# Mutations in a nanobody modelled against a 2-hydroxyacid dehydrogenase domain protein

The target is a D-isomer specific 2-hydroxyacid dehydrogenase catalytic domain-containing protein from Pseudomonadota.

Target sequence: MSAKERVVFLDRATFTADDLPIPRFEHNWSEYPDTEAADIVPRLFWATTAITHACPIDAETIGQLHKLTRIVVTGPAKIDVEACAARGIVLQPLATSNGSGQALVSLLEAMVEAASSGAQS

Starting nanobody sequence: EVQLLESGGGLVQPGGSLRLSCAASGFTVGDYYMSWVRQAPGKGPEWVSGIDPDDGKTYYADSVKGRFTISRDNSKNTLYLQMNSLRAEDTAVYYCAKDNDEENGRGKGDYRGQGTLVTVSS

Here is the predicted structure of the unmutated complex.
Amino acid sequence: MSAKERVVFLDRATFTADDLPIPRFEHNWSEYPDTEAADIVPRLFWATTAITHACPIDAETIGQLHKLTRIVVTGPAKIDVEACAARGIVLQPLATSNGSGQALVSLLEAMVEAASSGAQS
Amino acid sequence: EVQLLESGGGLVQPGGSLRLSCAASGFTVGDYYMSWVRQAPGKGPEWVSGIDPDDGKTYYADSVKGRFTISRDNSKNTLYLQMNSLRAEDTAVYYCAKDNDEENGRGKGDYRGQGTLVTVSS
Repeated sequence: MSAKERVVFLDRATFTADDLPIPRFEHNWSEYPDTEAADIVPRLFWATTAITHACPIDAETIGQLHKLTRIVVTGPAKIDVEACAARGIVLQPLATSNGSGQALVSLLEAMVEAASSGAQS
Repeated sequence: EVQLLESGGGLVQPGGSLRLSCAASGFTVGDYYMSWVRQAPGKGPEWVSGIDPDDGKTYYADSVKGRFTISRDNSKNTLYLQMNSLRAEDTAVYYCAKDNDEENGRGKGDYRGQGTLVTVSS
């Protein structure tokens, strides 16, 4: 049973908000307390959305992924911007340190809605 | 209860072949994203191959393309990895992995079996 969005949070333990609401779009959600560099590709391979605080996503990683359409950055993770642009991957920082679960989920919902194949426009 | 049991590993000489099996229970293999992941001694895990349940498309790491083939048999609820032209660098414990199935909720990682050891040595 495949979901339309497959969200992976690589280092969920870095996100200390008391509650992280369930996004309103159809999804599967996987989260890991932390992710070692070698685990990044295996954990992101089927993801459509990656969330990372500190886990880097470099060009070599992006080159091995086929499903990824967006990356949300909640902290200092180094992301290869040029590789994202070349693959059409939308890179979005959670720009403020407010880091609330609602802010993250609202951002995800907005990104998914904007990327819909015209259904929302 | 999701259960995955890998088998078919063993000792093989370079250039040889093995077929790994992953017997699944608690879910239907053909309905989920399935992968093979391997871990060599002293190294982190490496994604090897995967199969998309929606269109059946298969994917391979560059290091194994042309040598390895992922497949499934839904009547036996089993995932396979055919490994040909084996090399010393293919030595690893091989795991079958099922992507998580928590729709509209919070899942913790994928499901993996205990693995099966493949040793490629002359």

All structures here are computed, and every effect on binding is a prediction drawn from them rather than a measurement.

## p.Glu103Leu

Binder Glu103, in CDR3, only grazes target Met1, His27 and Asn28. Judged against the starting design, p.Glu103Leu confers improved predicted binding, and the mutant becomes the template for further mutation. The leucine rests against target Glu26, where an uncharged side chain plausibly fits better than a second carboxylate.

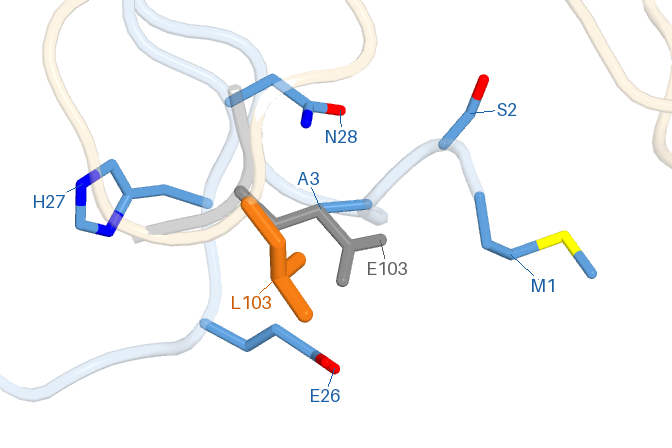
The site of p.Glu103Leu, with the old side chain in gray, the new one in orange and target residues, including Glu26, His27 and Asn28, in blue. Only one of the repeated predictions is pictured each time, with dashes for its possible hydrogen bonds; the text counts only contacts that most of the models share.

## p.Asp101Pro + p.Asn104Asp

In CDR3, Asp101 brushes target Met1 and Asn28, while Asn104 holds target His27 through packing and both backbone and side-chain hydrogen bonds. The pair probably impairs binding severely, and the template stands. Both new residues make only marginal contact, and binder Asn100 loses its bonds to target Arg6 and Trp29. Losing the His27 network is a likely cause, although proline may also distort the loop.

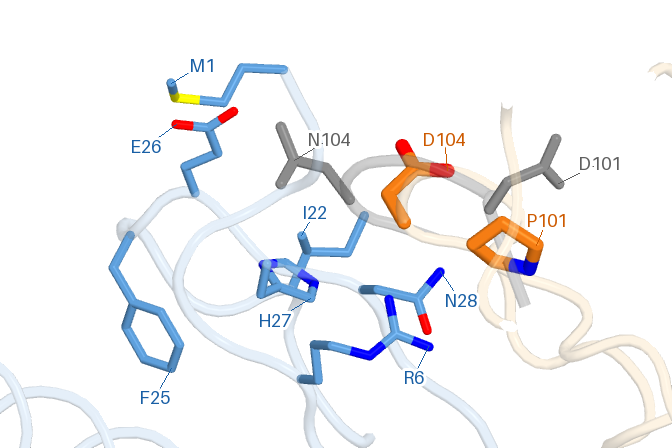
The sites of p.Asp101Pro + p.Asn104Asp, with target Arg6, Ile22, His27 and Asn28.

## p.Gly105Val + p.Asp110Met

Both CDR3 residues make faint contacts, Gly105 with target His27 and Trp29, and Asp110 with target Tyr32. This variant's predicted binding outperforms the template, and both mutations are carried forward. Met110 lies against target Pro42 and hydrogen-bonds through its backbone to Tyr32, whereas Val105 remains peripheral. The contacts point to methionine's nonpolar packing, but neither mutation is tested alone.

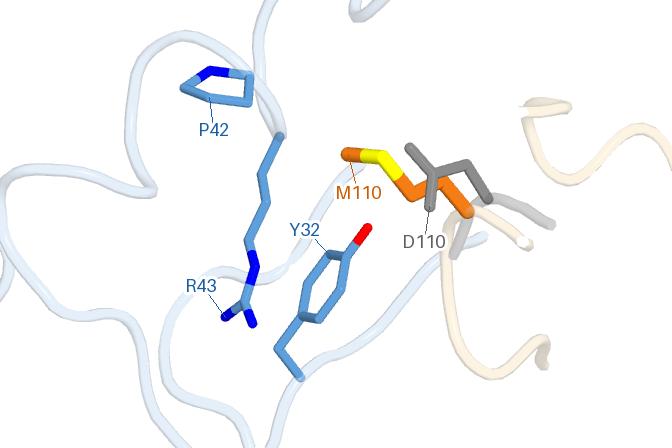
The site of p.Asp110Met, with target Tyr32, Pro42 and Arg43.

## p.Met110Lys

Lysine replaces the binder methionine that meets target Tyr32 and Pro42. The mutant is expected to bind less avidly than the template, so Met110 stays. Lys110 hydrogen-bonds to the Pro42 backbone but gives up both earlier contacts, suggesting that this patch favors nonpolar packing over a charged group.

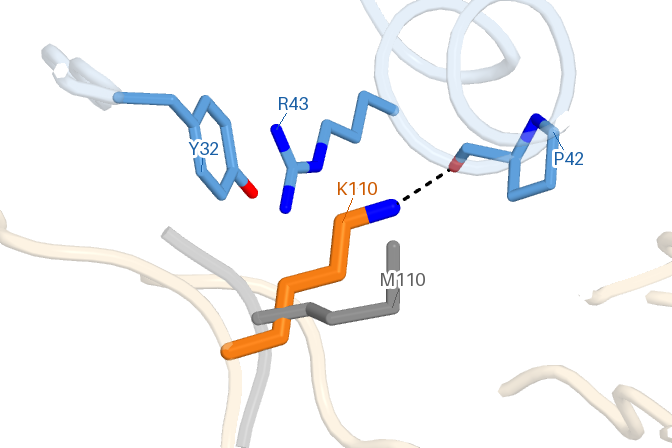
The site of p.Met110Lys, with target Tyr32, Pro42 and Arg43.

## p.Tyr33Lys

Tyr33, in CDR1, leans on target Arg6 and Trp46. Relative to the template, p.Tyr33Lys confers diminished predicted binding and is dropped. Lysine reaches the same partners, but probably covers the indole less well than a ring does, and it brings a positive charge near Arg6.

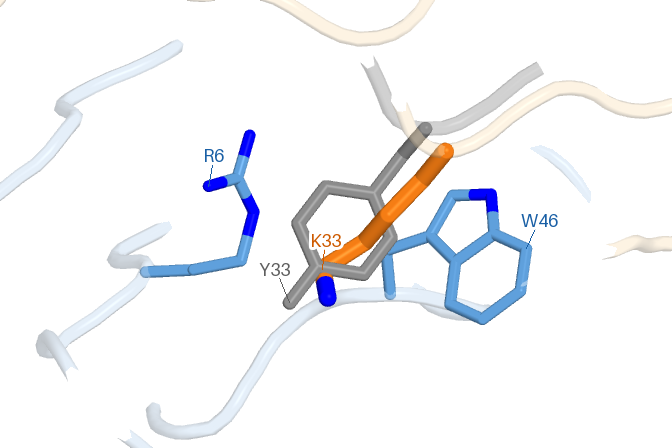
The site of p.Tyr33Lys, with target Arg6 and Trp46.

## p.Ser35Lys + p.Gly107Ile

CDR1 Ser35 hydrogen-bonds to target Trp46, and CDR3 Gly107 pairs backbone to backbone with target Trp29 and Glu31. Together the mutations are predicted to impair binding, and neither is kept. Lys35 bonds to the target Pro42 backbone instead of Trp46. Ile107 preserves the pairing, but binder Met110 loses its hold on target Tyr32 and Pro42. Added bulk at either site may shift the interface.

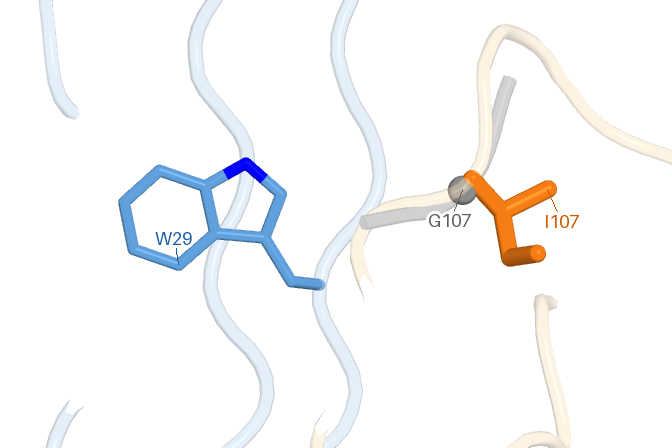
The site of p.Gly107Ile, with target Trp29.

## p.Val105Ile + p.Gly107His

Binder Val105 skims target His27 and Trp29, close to where Gly107 pairs with the target backbone. In modelled binding, this variant underperforms the template and is set aside. Both positions keep their contacts, yet binder Met110 again disengages. That recurrence suggests that a large residue at 107 displaces the end of CDR3, though Ile105 may contribute.

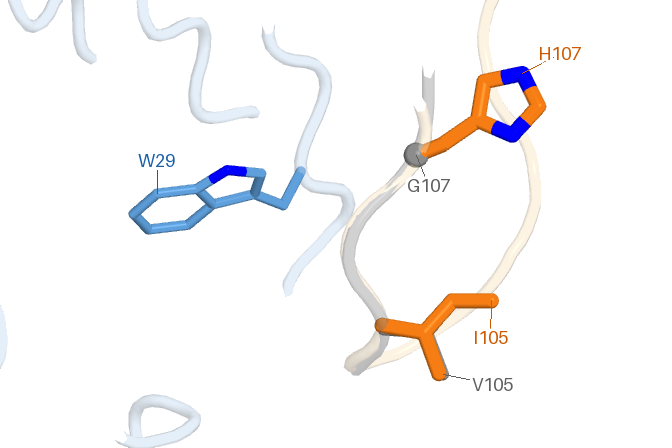
The sites of p.Val105Ile + p.Gly107His, with target Trp29.

## p.Tyr59Gln + p.Leu103Trp

CDR2 Tyr59 sits against target Phe45, Trp46 and His66, and CDR3 Leu103 against target Glu26. The mutant is expected to bind far less avidly than the template, which is retained. Trp103 spreads across target Lys4, Glu26, His27 and Asn28, but Gln59 no longer reaches Trp46. Lost aromatic packing or strain from the tryptophan could be responsible, and the broader contact at 103 does not rescue the pair.

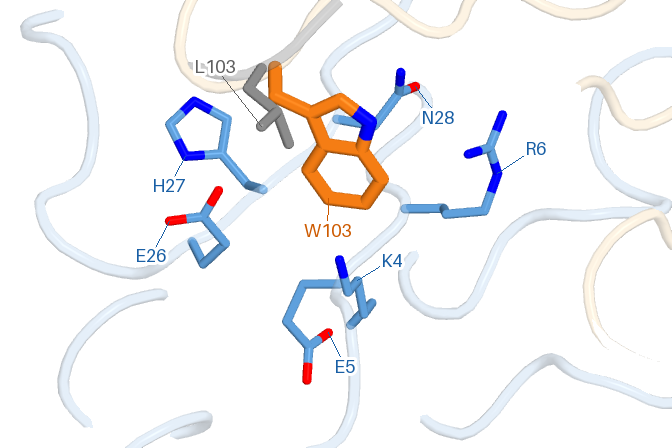
The site of p.Leu103Trp, with target Lys4, Glu26, His27 and Asn28.

## p.Ser35Trp + p.Val105Tyr

Aromatic residues replace binder Ser35, which bonds to target Trp46, and the peripheral Val105. Compared with the template, the pair confers diminished computed binding and is discarded. Trp35 trades the hydrogen bond for packing, while Tyr105 gains no firm contact. Binder Asp99 and Met110 lose their packing against target Trp46 and Pro42, respectively, perhaps through crowding by the new indole.

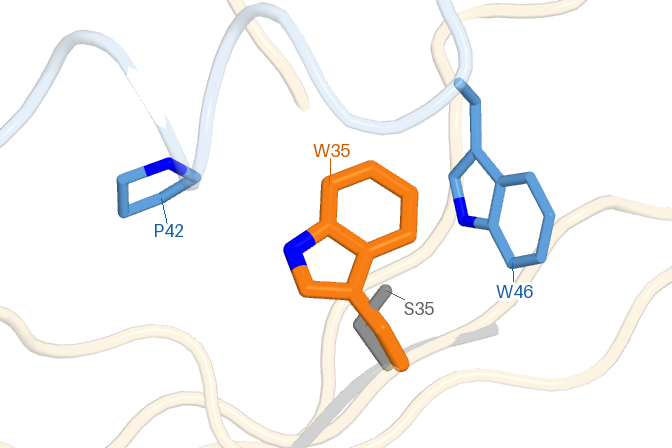
The site of p.Ser35Trp, with target Pro42 and Trp46.

## p.Tyr32Ser + p.Asp101Asn

The binder's own Tyr32, in CDR1, has no consistent partner. In the present template, Asp101 forms a salt bridge with target Arg6 and bonds through its backbone to target Asn28. The two mutations are predicted to improve binding, and both enter the template. Asn101 gives up the salt bridge, keeps the Asn28 bond and pairs with the backbone of target Met1. Ser32 makes no lasting contact, but neighboring binder Asp31 gains a bond to target Ser2. Better engagement of the target's N-terminus may explain the gain, which cannot be assigned to either mutation.

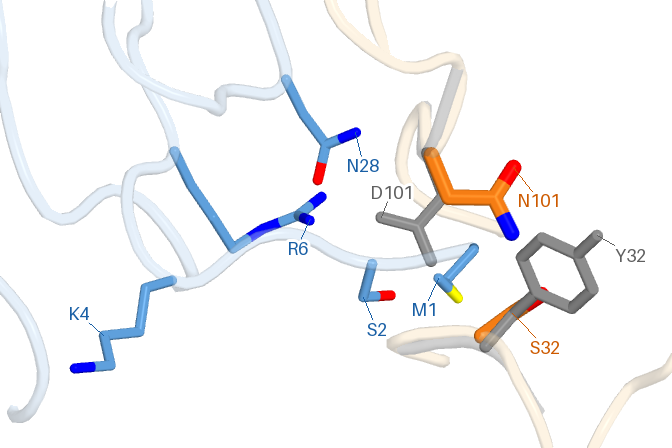
The sites of p.Tyr32Ser + p.Asp101Asn, with target Met1, Ser2, Arg6 and Asn28.

## p.Tyr33Trp + p.Gly107Ser

Binder Tyr33 now contacts target Ser2, Arg6 and Trp46, and Gly107 still pairs with target Trp29 and Glu31. The variant's predicted binding parallels that of the template, which stays unchanged. Both new residues keep these contacts. Unless opposing effects cancel, position 33 appears to accept another aromatic ring and position 107 a small side chain.

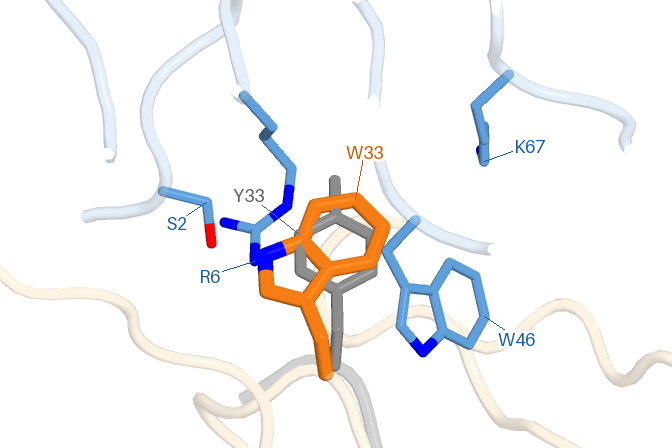
The site of p.Tyr33Trp, with target Ser2, Arg6 and Trp46.

## p.Asn104Leu + p.Arg106Ile

Binder Asn104 grips target His27. Arg106, also in CDR3, bonds to the backbone of target Leu20 and Pro21 and lies along Leu20, Ile22, Trp29 and Glu31. The mutant is predicted to bind far less avidly than the template and is not retained. Both replacements scarcely reach the target, and binder Leu103, Gly107 and Met110 also lose contacts. Aliphatic side chains cannot supply the missing hydrogen bonds, so the loop probably loosens.

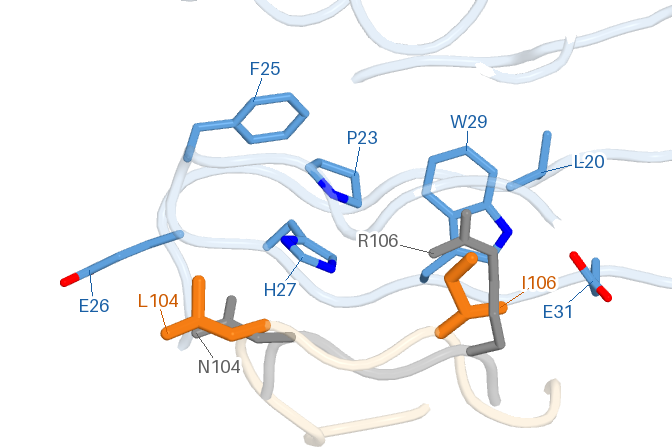
The sites of p.Asn104Leu + p.Arg106Ile, with target Leu20, His27, Trp29 and Glu31.

## p.Asp99Asn

CDR3 Asp99 forms a salt bridge with target Arg6 and abuts target Trp46. Judged against the template, p.Asp99Asn confers essentially no change in predicted binding, and Asp99 remains. Asparagine keeps the packing but loses the salt bridge. New hydrogen bonds from binder Tyr33 and Tyr59 to target Arg6 and Lys67, respectively, may compensate.

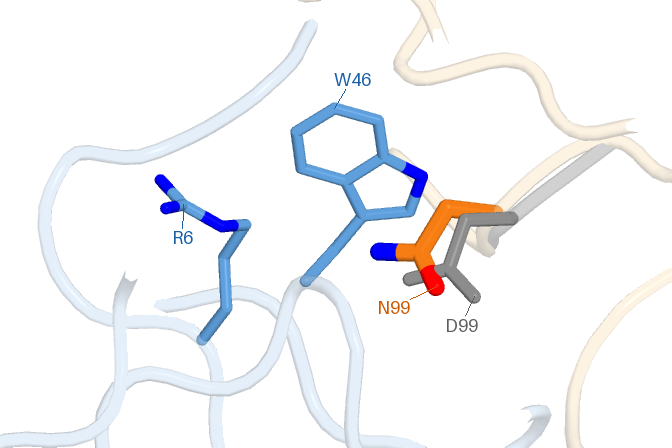
The site of p.Asp99Asn, with target Arg6 and Trp46.

## p.Ser35Phe + p.Glu102His

Binder Ser35 bonds to target Trp46, and the backbone of CDR3 Glu102 to target Asn28. According to the models, the pair probably impairs binding, so the template is kept. His102 preserves the backbone bond, whereas Phe35 offers Trp46 only packing. Every bulky replacement of Ser35 has accompanied a decline, which implicates this position without isolating it.

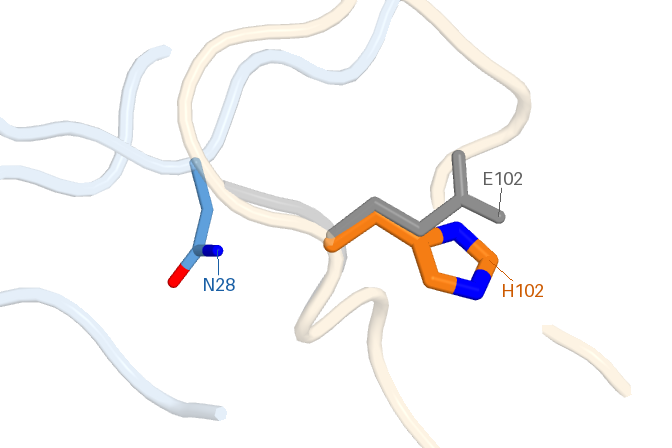
The site of p.Glu102His, with target Asn28.

## p.Asn101Thr

Binder Asn101 bonds through its backbone to target Met1 and Asn28. The mutant is expected to bind about as well as the template and does not replace it. Threonine retains both bonds and adds packing against target Met1 and Ser2, to no evident benefit. The main chain seems to do most of the work here.

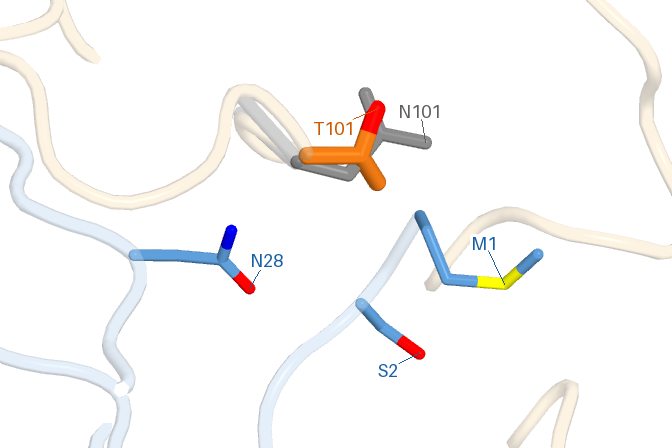
The site of p.Asn101Thr, with target Met1, Ser2 and Asn28.

## p.Tyr32Ser + p.Asp101Asn + p.Glu103Leu + p.Gly105Val + p.Asp110Met

The best design overall carries these five mutations. Its predicted binding is far better than that of the starting nanobody, and its interface is modelled with confidence.

Final sequence: EVQLLESGGGLVQPGGSLRLSCAASGFTVGDSYMSWVRQAPGKGPEWVSGIDPDDGKTYYADSVKGRFTISRDNSKNTLYLQMNSLRAEDTAVYYCAKDNNELNVRGKGMYRGQGTLVTVSS

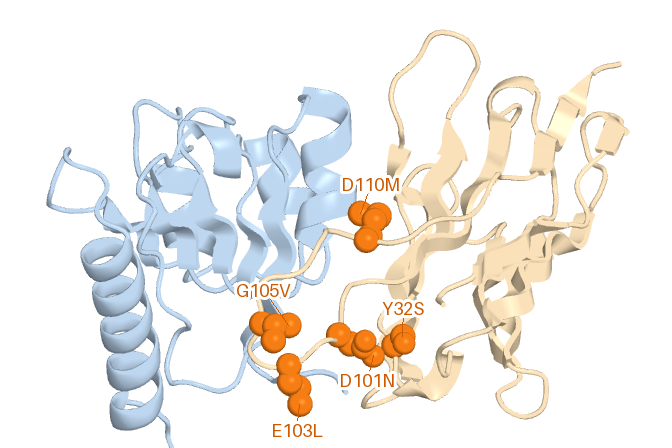
The whole final complex, with the target in pale blue, the binder in pale orange and the side chains that differ from the start as orange spheres.

The predictions favor a CDR3 that follows the target backbone from His27 to Glu31, anchored by the hydrogen-bonding side chains of binder Asn104 and Arg106, with glycine or serine at 107. They favor nonpolar residues on either side: leucine at 103 against target Ala3 and Glu26, and methionine at 110 against target Pro42 and Arg43. Binder position 101 accepts asparagine or threonine beside the target's N-terminus, and position 99 need not be charged.

Around target Phe45 and Trp46, the favored binder has aromatic residues at 33 and 59 and a small hydrogen-bonding serine at 35. Its Trp47 and Asp52 also contact this region but are untested. The predictions argue directly against lysine at 33 or 110. On the less certain evidence of paired mutations, they also discourage bulk at 35 or 107, glutamine at 59 combined with tryptophan at 103, and any replacement that strips the hydrogen bonds from 104 or 106.